Q: The target is a phage gp36-like protein from Sporomusaceae: MIYCFIDDIRDELLKKLVTEDDLQEAGNEIDDLARSLNVNPAKIPNPAPNTVKKLAAALTLTITARNSSLMNASGDGEDAYEKKRQVWAKEVDRLSRMITPELLLGGNPPEKRRFPMTVEMKRA

The starting antibody Fv, numbered sequentially along each chain, is: VH: EVQLVESGGGLVQPGGSLRLSCAASGFTLSKYTMNWVRQAPGKGLEWVSYIKSRGGTTYYADSVKGRFTISRDNAKNSLYLQMNSLRAEDTAVYYCARNQMEYSKGPAFGHWGQGTLVTVSS VL: DIQLTQSPSSLSASVGDRVTITCQASQDIDDALNWYQQKPGKAPKLLIYDATTLHTGVPSRFSGSGSGTDFTFTISSLQPEDIATYYCQQGDDNEVLTFGGGTKVEIK

This is the structural model for those sequences.
């Protein structure tokens, strides 16, 4: 599934290079992550929750940068695309660690119990 | 402005060959999955083939598999359909269609050309 | 392959009527269903994608609903310019794509 659109992407250099396949590959990785957490990807809302969209954008940019670096491989060292790939890969790692089954399903908060007929006391 | 213009249609005998072209403008063709969709006179729409954006992986309807070849030329921003071993049932208007990127569940065709007529007749 | 069965194959309605068209998939396709309008002599036009999402510039009288195998397309108030044939379509990234048989809509 595709979880983010071109307009969600904030890296203007890489944005020009993004393909439909890059968006799909990023979506496939999110689907795999969801399955690893015992979440059916078909149950993820459309549009996707904001953190899921941010992860999809970072994954897309990692994939696009990787594909652009491979096309420019000279063997002499890191190119600008490989540096961008490393930056976005770190963001992927950060966002992936935030993903929970509840967040994937639309961020429905855990059901909170309220005491029937109680007055809540607030501290100043 | 996104535009798709098909060409190369015409009259051909059964067993013959024909090459359709689709000239794209206003976007980079290789960034999108591109499709051929056909419509026989007085009939419904039938998907024929697509070519994916990166890598160029291709898929075909069973009715054309082994006879038709989808391809693209990124330098010319053009899509092609090579049609071989043509049959009477291949008679149709052939549309070039572009996937939109604003779908999450399954491919949708956001832009269409006006079509080119292929007639396969003795 | 996934078959899509549209009902009815044709209909006639008056201007202002509510029109409903159904599309049934031979297996669960989640929300992966799109709707197209084709006016006589013209190429198809995307109206609705992901079962319920209105494509940019499509009038709000058009809507879609359903999930799984049963999908509905609705015109809330039929207009003269809505004379067309309507198609549902489904597909997966790595599979063949299919269209429904179409529903011709006419004005009485």
């Amino acid at each position: 599934m595709i979880y983010c659109f071109i307009d969600d992407i904030r890296d203007e250099l890489l944005k020009k290079l993004v393909t439909e396949d890059d968006l799909q590959e990023a979506g496939n990785e999110i689907d795999d992550l969801a399955r690893s957490l015992n979440v059916n990807p078909a149950k993820i809302p459309n549009p996707a929750p904001n953190t899921v969209k941010k992860l999809a954008a970072a994954l897309t940019l990692t994939i696009t940068a990787r594909n652009s670096s491979l096309m420019n491989a000279s063997g002499d060292g890191e190119d600008a695309y490989e540096k961008k790939r490393q930056v976005w890969a770190k963001e992927v790692d950060r966002l992936s660690r935030m993903i929970t089954p509840e967040l994937l399903l639309g961020g429905n908060p855990p059901e909170k119990r309220r005491f029937p007929m109680t007055v809540e006391m607030k501290r100043a | 402005e996104v535009q798709l213009v098909e060409s190369g249609g015409g009259l051909v005998q059964p067993g013959g060959s024909l090459r359709l072209s689709c000239a794209a403008s206003g976007f980079t063709l290789s960034k999108y999955t591109m499709n051929w969709v056909r419509q026989a006179p007085g009939k419904g729409l039938e998907w024929v083939s697509y070519i994916k954006s990166r890598g160029g992986t291709t898929y075909y309807a069973d009715s054309v598999k082994g006879r038709f070849t989808i391809s693209r030329d990124n330098a010319k921003n053009s899509l092609y359909l090579q049609m071989n071993s043509l049959r009477a049932e291949d008679t149709a208007v052939y549309y070039c269609a572009r996937n939109q990127m604003e779908y999450s569940k399954g491919p949708a065709f956001g832009h269409w050309g006006q079509g080119t007529l292929v007639t396969v007749s003795s | 392959d996934i078959q899509l069965t549209q009902s009815p194959s044709s209909l006639s309605a008056s201007v202002g009527d509510r029109v409903t068209i159904t599309c049934q998939a031979s297996q669960d396709i989640d929300d992966a269903l799109n709707w197209y309008q084709q006016k006589p002599g013209k190429a198809p036009k995307l109206l609705i994608y992901d079962a319920t999402t209105l494509h940019t510039g499509v009038p709000s009288r058009f809507s879609g609903s359903g999930s799984g195998t049963d999908f509905t397309f609705t015109i809330s108030s039929l207009q003269p310019e809505d004379i067309a044939t309507y198609y549902c379509q489904q597909g997966d990234d790595n599979e063949v794509l299919t269209f429904g048989g179409g529903t011709k809509v006419e004005i009485k």

A: Every structure and binding outcome here comes from computation, with nothing measured in the laboratory.

Q: The first trial is heavy S53F/light D93T. Heavy Ser53, in CDR-H2, hydrogen-bonds to the backbone and side chain of target Asp21, while light Asp93, in CDR-L3, grazes target Gln24. What happens?

A: The pair is predicted to bind far worse, and no reliable pose emerges. Phenylalanine is bulky and lacks serine's hydroxyl, a plausible cause, but the two substitutions cannot be separated here.

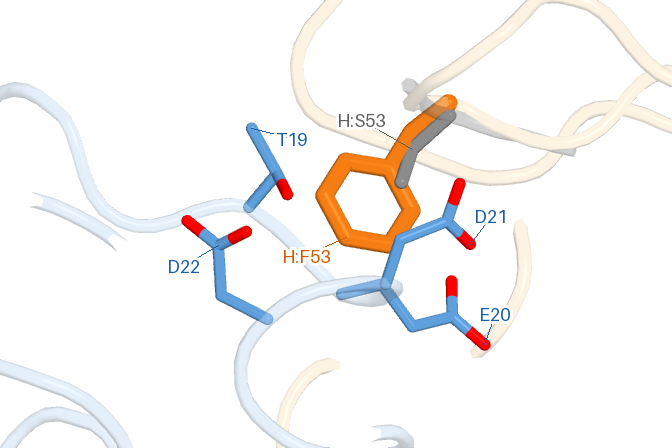
Heavy S53F is laid onto the earlier pose near target Glu20 and Asp21, with the old side chain gray, the new one orange and target residues blue. The close-ups each come from a single predicted structure, whose polar contacts are dashed; some don't hold up in repeat predictions, and the text doesn't count them.

Q: Heavy Tyr103, in CDR-H3, rests against target Ile2 and Glu20 and hydrogen-bonds to Glu20 and Gln24. How does Y103M fare?

A: It underperforms badly in silico. Methionine keeps Ile2 but otherwise meets target Tyr3, Cys4, Phe5, Pro47 and Lys53. Heavy Met101 loses target Ile6, and heavy Ser104 loses its bond to target Asn46. Without the ring and hydroxyl, the loop apparently sits differently.

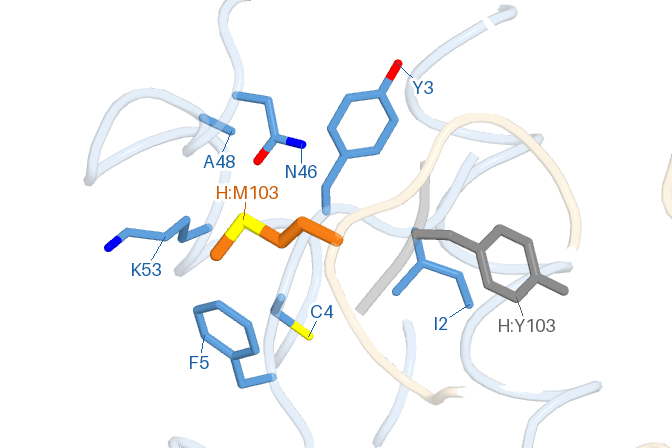
Heavy Y103M is shown near target Ile2, Tyr3, Cys4 and Phe5, with the old binder laid onto the new pose.

Q: What about heavy S30Q, in CDR-H1, where serine only brushes target Thr19?

A: It is predicted to be tolerated, with no real change. Glutamine also just brushes Thr19, suggesting a peripheral position. Heavy Ser104 gains a hydrogen bond to the backbone of target Ile2, but the starting design remains the reference.

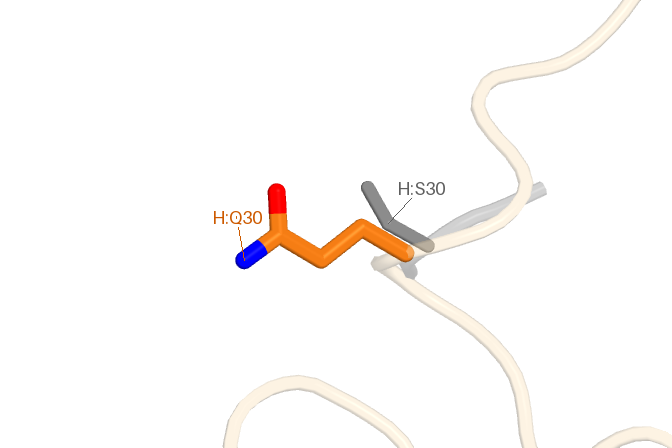
Heavy S30Q is shown, with no target residue close enough to draw.

Q: Light Asp30, in CDR-L1, makes glancing contact with target Ala42. What does D30N do?

A: It is predicted to bind better and becomes the reference. Asparagine touches Ala42 just as lightly. The same heavy Ser104 bond appears, but it brought no benefit with S30Q, so contacts do not explain the gain. Shedding a negative charge may suit this acidic site.

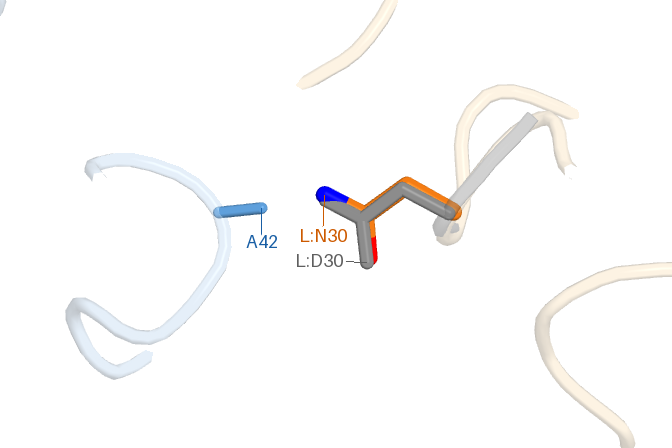
Light D30N is shown beside target Ala42.

Q: Next is heavy K31R/G55S. Lys31, in CDR-H1, bonds to the backbone of target Lys16, lies against Thr19 and shares a backbone hydrogen bond with Glu20. Gly55, in CDR-H2, bonds through its backbone to target Asp21. What is the result?

A: The pair outperforms the reference in silico and is carried forward. Arg31 keeps those contacts, leans on target Lys16 and adds bonds to the backbones of Lys15 and Val18. Ser55 adds a side-chain bond to Asp21, and heavy Arg54 gains contact with Thr19. Arginine's several donors likely suit the exposed carbonyls, and serine's hydroxyl the carboxylate, though neither substitution can be credited alone.

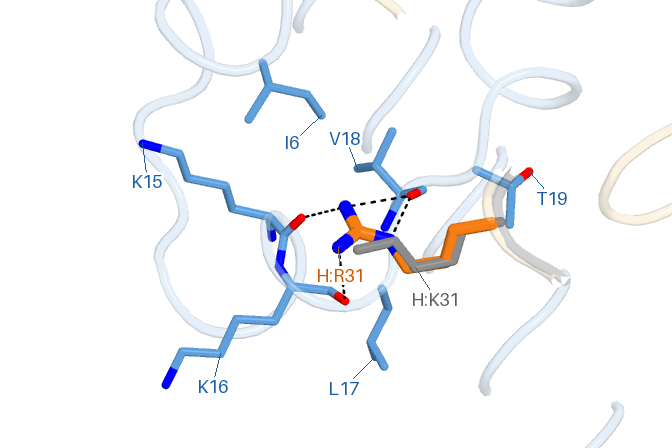
Heavy K31R is shown beside target Lys15, Lys16, Val18 and Thr19.

Q: And heavy S53F/Y103F? Ser53 bonds to target Asp21, while Tyr103 touches target Ile2 and bonds to Glu20.

A: This variant is far inferior by the score, with no dependable pose. Both substitutions remove a hydroxyl that serves an acidic residue. Since S53F also featured in the earlier pair that lost its pose, the effect of Y103F itself stays unknown.

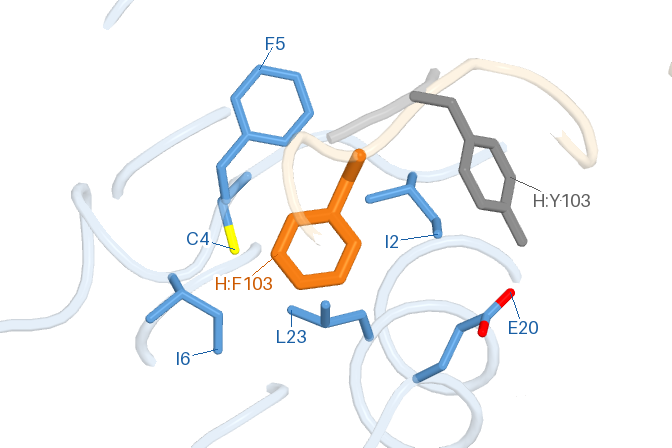
Heavy Y103F is laid onto the earlier pose near target Ile2, Glu20 and Leu23.

Q: Heavy Thr33, in CDR-H1, holds target Glu20 through both backbone and side chain. How does T33R compare?

A: It is predicted to bind worse. Arginine keeps the backbone bond and forms salt bridges with Glu20 and Asp21, but heavy Lys52 loses its own bridge to Asp21. The long side chain probably competes with that neighbor while giving up threonine's compact hydrogen bond.

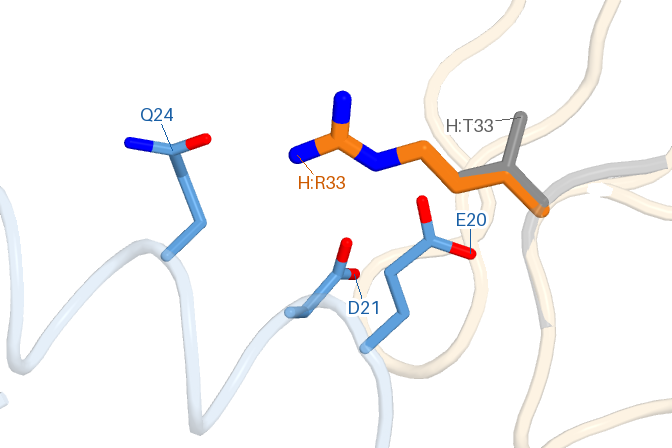
Heavy T33R is shown near target Glu20, Asp21 and Gln24.

Q: What happens with heavy Y103L, replacing the tyrosine that contacts target Ile2 and Glu20?

A: It is predicted to be severely damaging. Leucine instead meets target Tyr3, Phe5 and Asn46. Heavy Glu102 no longer sits near the like-charged target Asp7, but that does not compensate. As with methionine, hydrophobic bulk seems unable to replace a ring whose hydroxyl reaches Glu20.

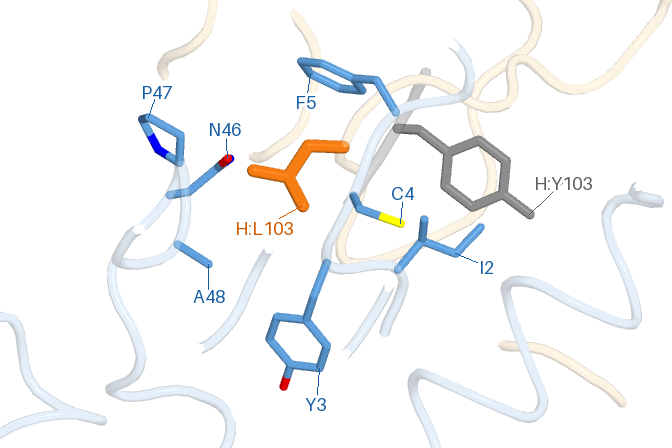
Heavy Y103L is shown near target Tyr3, Phe5 and Asn46.

Q: Consider heavy R31Y/T33G. Arg31 bonds to the backbones of target Lys15, Lys16 and Val18, and Thr33 bonds to target Glu20. How does the pair do?

A: It underperforms in silico. Tyr31 lies against target Leu17 and Thr19 but loses arginine's side-chain bonds. Both positions keep only their backbone bonds to Glu20, and heavy Lys52 again loses its bridge to Asp21. The missing polar contacts probably matter, though either substitution could be responsible.

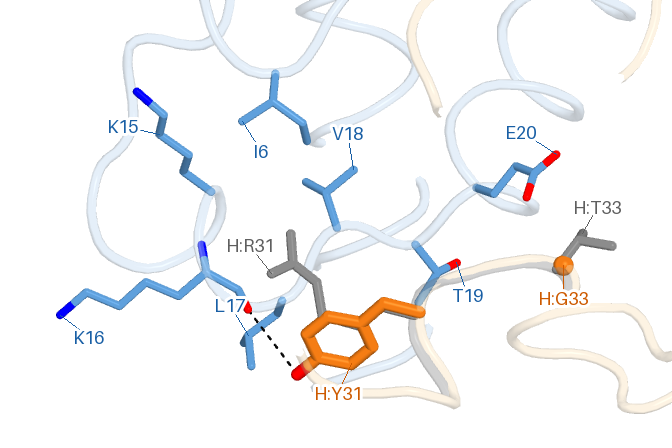
Heavy R31Y/T33G is shown along the target stretch from Lys15 to Glu20.

Q: What does heavy S53R do, replacing the serine that bonds to target Asp21?

A: Predicted binding is far worse, and the model cannot settle on a pose. A positive charge might seem suited to Asp21, but this result and both S53F variants suggest room for only a small side chain.

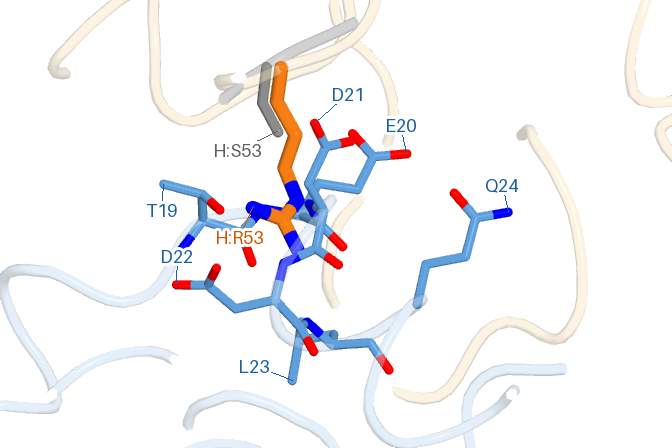
Heavy S53R is laid onto the earlier pose near target Glu20, Asp21 and Asp22.

Q: In heavy T57N/light L97F, neither the CDR-H2 threonine nor the CDR-L3 leucine has lasting contact with the target. What follows?

A: The pair is about level by the score, so the reference stays. Neither new residue engages the target, which likely explains the tolerance. Heavy Tyr103 regains a bond to target Gln24 without evident benefit.

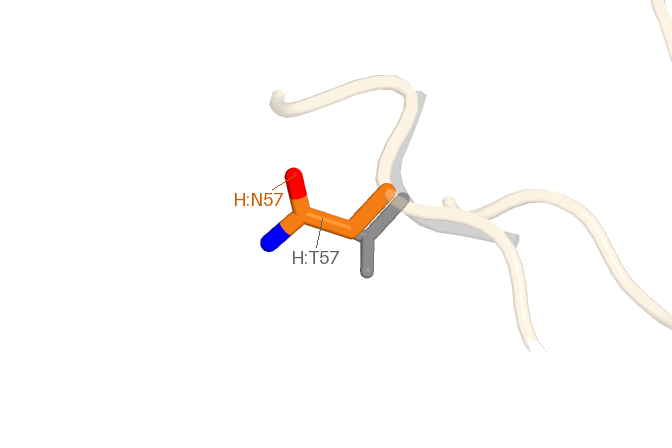
Heavy T57N is shown, with no target residue within drawing range.

Q: Heavy Tyr32, in CDR-H1, only skims target Glu20. What about Y32D?

A: It is inferior by the score. Aspartate puts a negative charge beside Glu20. Heavy Arg31 and Met101 lose contact with target Thr19, and Met101 also leaves Leu23. Repulsion, perhaps with lost support from the ring, seems to loosen the surrounding interface.

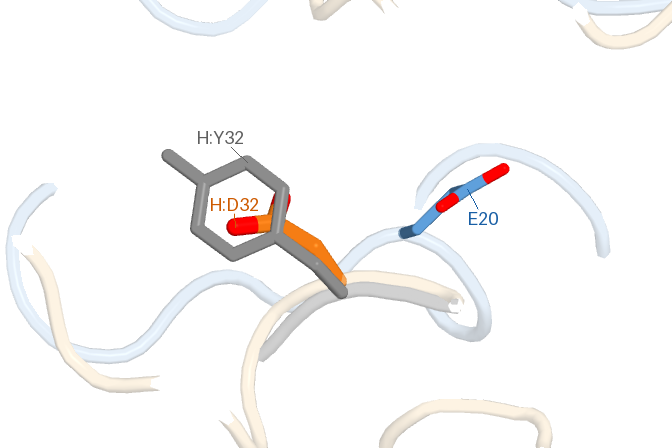
Heavy Y32D is shown beside target Glu20.

Q: How does heavy R31W fare, given arginine's bonds to the target backbone at Lys15, Lys16 and Val18?

A: It is predicted to bind much worse. Tryptophan still rests against Lys16 and Thr19 and keeps the backbone bond to Glu20, but the side-chain bonds vanish. As with tyrosine, a ring appears to be a poor replacement for flexible hydrogen-bond donors.

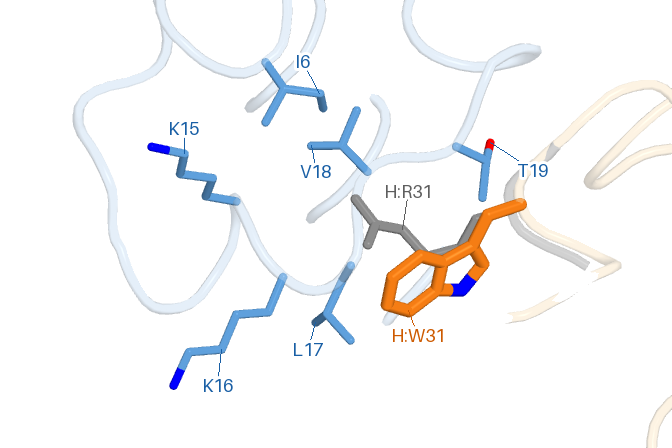
Heavy R31W is shown beside target Lys15, Lys16, Val18 and Thr19.

Q: Light Asn94, in CDR-L3, grazes target Gln24. What does N94G change?

A: Predicted binding is essentially unchanged, and the reference stays. Glycine makes no lasting contact, while light Asp93 settles against Gln24 and heavy Tyr103 bonds to it. The asparagine apparently contributes little.

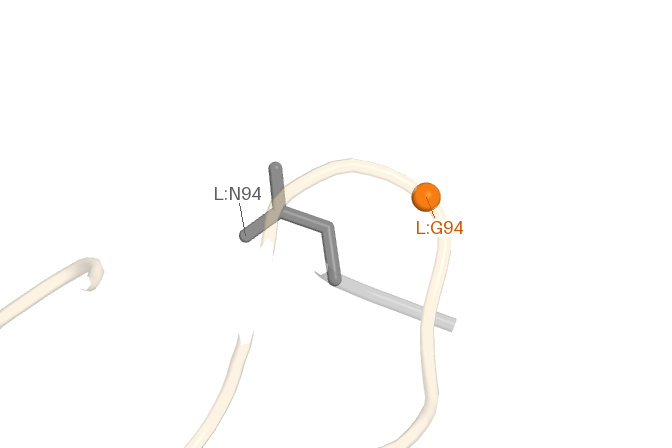
Light N94G is shown with the old binder laid onto the new pose and no target residue near enough to draw.

Q: Heavy Lys105, in CDR-H3, lies against target Met1. What happens with K105T?

A: It is predicted to be damaging. Threonine still touches Met1, so the contacts offer no clear explanation. Lysine's length or positive charge may matter.

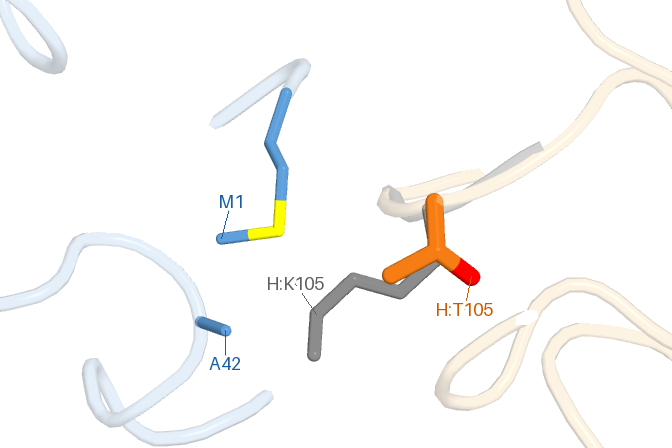
Heavy K105T is shown near target Met1 and Ala42.

Q: Heavy Asn99, in CDR-H3, sits against target Glu20 and hydrogen-bonds to it. How does N99Y do?

A: It underperforms by a wide margin in silico. The new tyrosine hardly reaches Glu20, and heavy Tyr103 loses its hold on both Glu20 and Ile2. Light Asp93 gains contact with target Gln24, but the large ring probably disrupts the arrangement around Glu20.

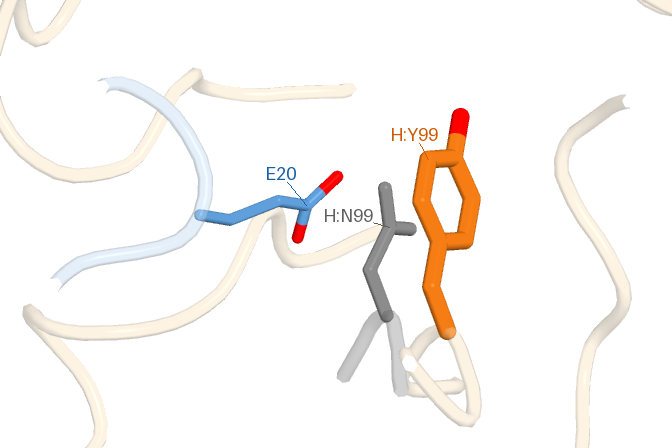
Heavy N99Y is shown near target Glu20.

Q: Heavy Gln100, also in CDR-H3, has only faint contact with target Glu20. What about Q100T?

A: It is predicted to be advantageous and becomes the reference. Threonine's contact is equally faint, but heavy Glu102 leaves target Phe5 and the like-charged Asp7. A loop adjustment that eases repulsion is plausible but uncertain, since Y103L also relieves that clash and fares poorly.

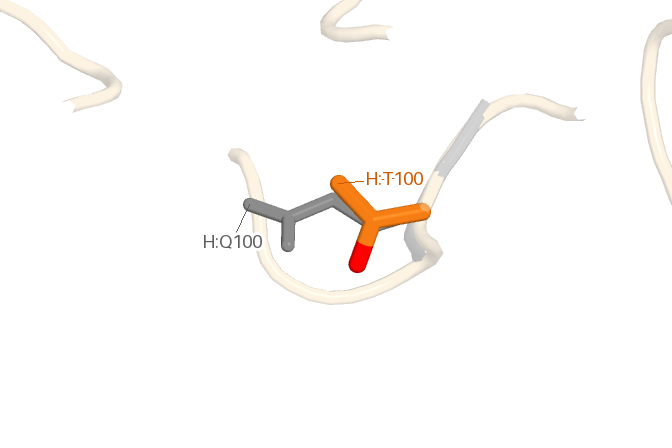
Heavy Q100T is shown, with no target residue close enough to draw.

Q: Which design is best overall?

A: The one carrying heavy K31R/G55S/Q100T and light D30N. It is predicted to bind far better than the start, with a confidently modelled interface.

Its sequence is: VH: EVQLVESGGGLVQPGGSLRLSCAASGFTLSRYTMNWVRQAPGKGLEWVSYIKSRSGTTYYADSVKGRFTISRDNAKNSLYLQMNSLRAEDTAVYYCARNTMEYSKGPAFGHWGQGTLVTVSS VL: DIQLTQSPSSLSASVGDRVTITCQASQDINDALNWYQQKPGKAPKLLIYDATTLHTGVPSRFSGSGSGTDFTFTISSLQPEDIATYYCQQGDDNEVLTFGGGTKVEIK

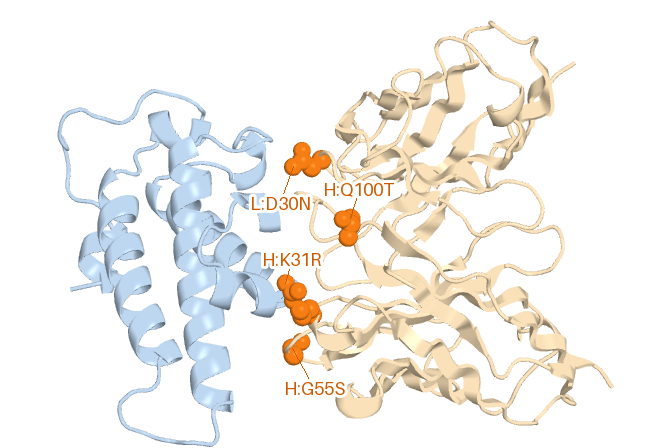
The final complex is shown with the target pale blue, the binder pale orange and the side chains that differ from the start as orange spheres.

Q: What does this target want from a binder?

A: The predictions favor a close-fitting polar network around target Glu20 and Asp21. Heavy Thr33, Asn99 and Tyr103 hydrogen-bond to Glu20, while heavy Ser53 and Ser55 bond to Asp21. Positive side chains fit at heavy Lys52 and Arg54, which bridge to target Asp21 and Asp22, and at heavy Arg31, which engages the target backbone at Lys15, Lys16 and Val18.

Heavy Met101 supplies nonpolar contact with target Ile6 and Leu23, and heavy Tyr103, Ser104 and Lys105 hold the target's N-terminus. Light Asp50 and Asp93 add bonds to target Asn46 and Gln24. At the margins, asparagine is favored at light 30 and threonine at heavy 100.

The predictions argue against bulk at heavy 33, 53 and 99, aromatic rings at heavy 31, negative charge at heavy 32, aliphatic replacements for heavy Tyr103, and threonine at heavy 105. Even on this acidic patch, an added positive charge appears useful only where it fits without displacing existing bonds.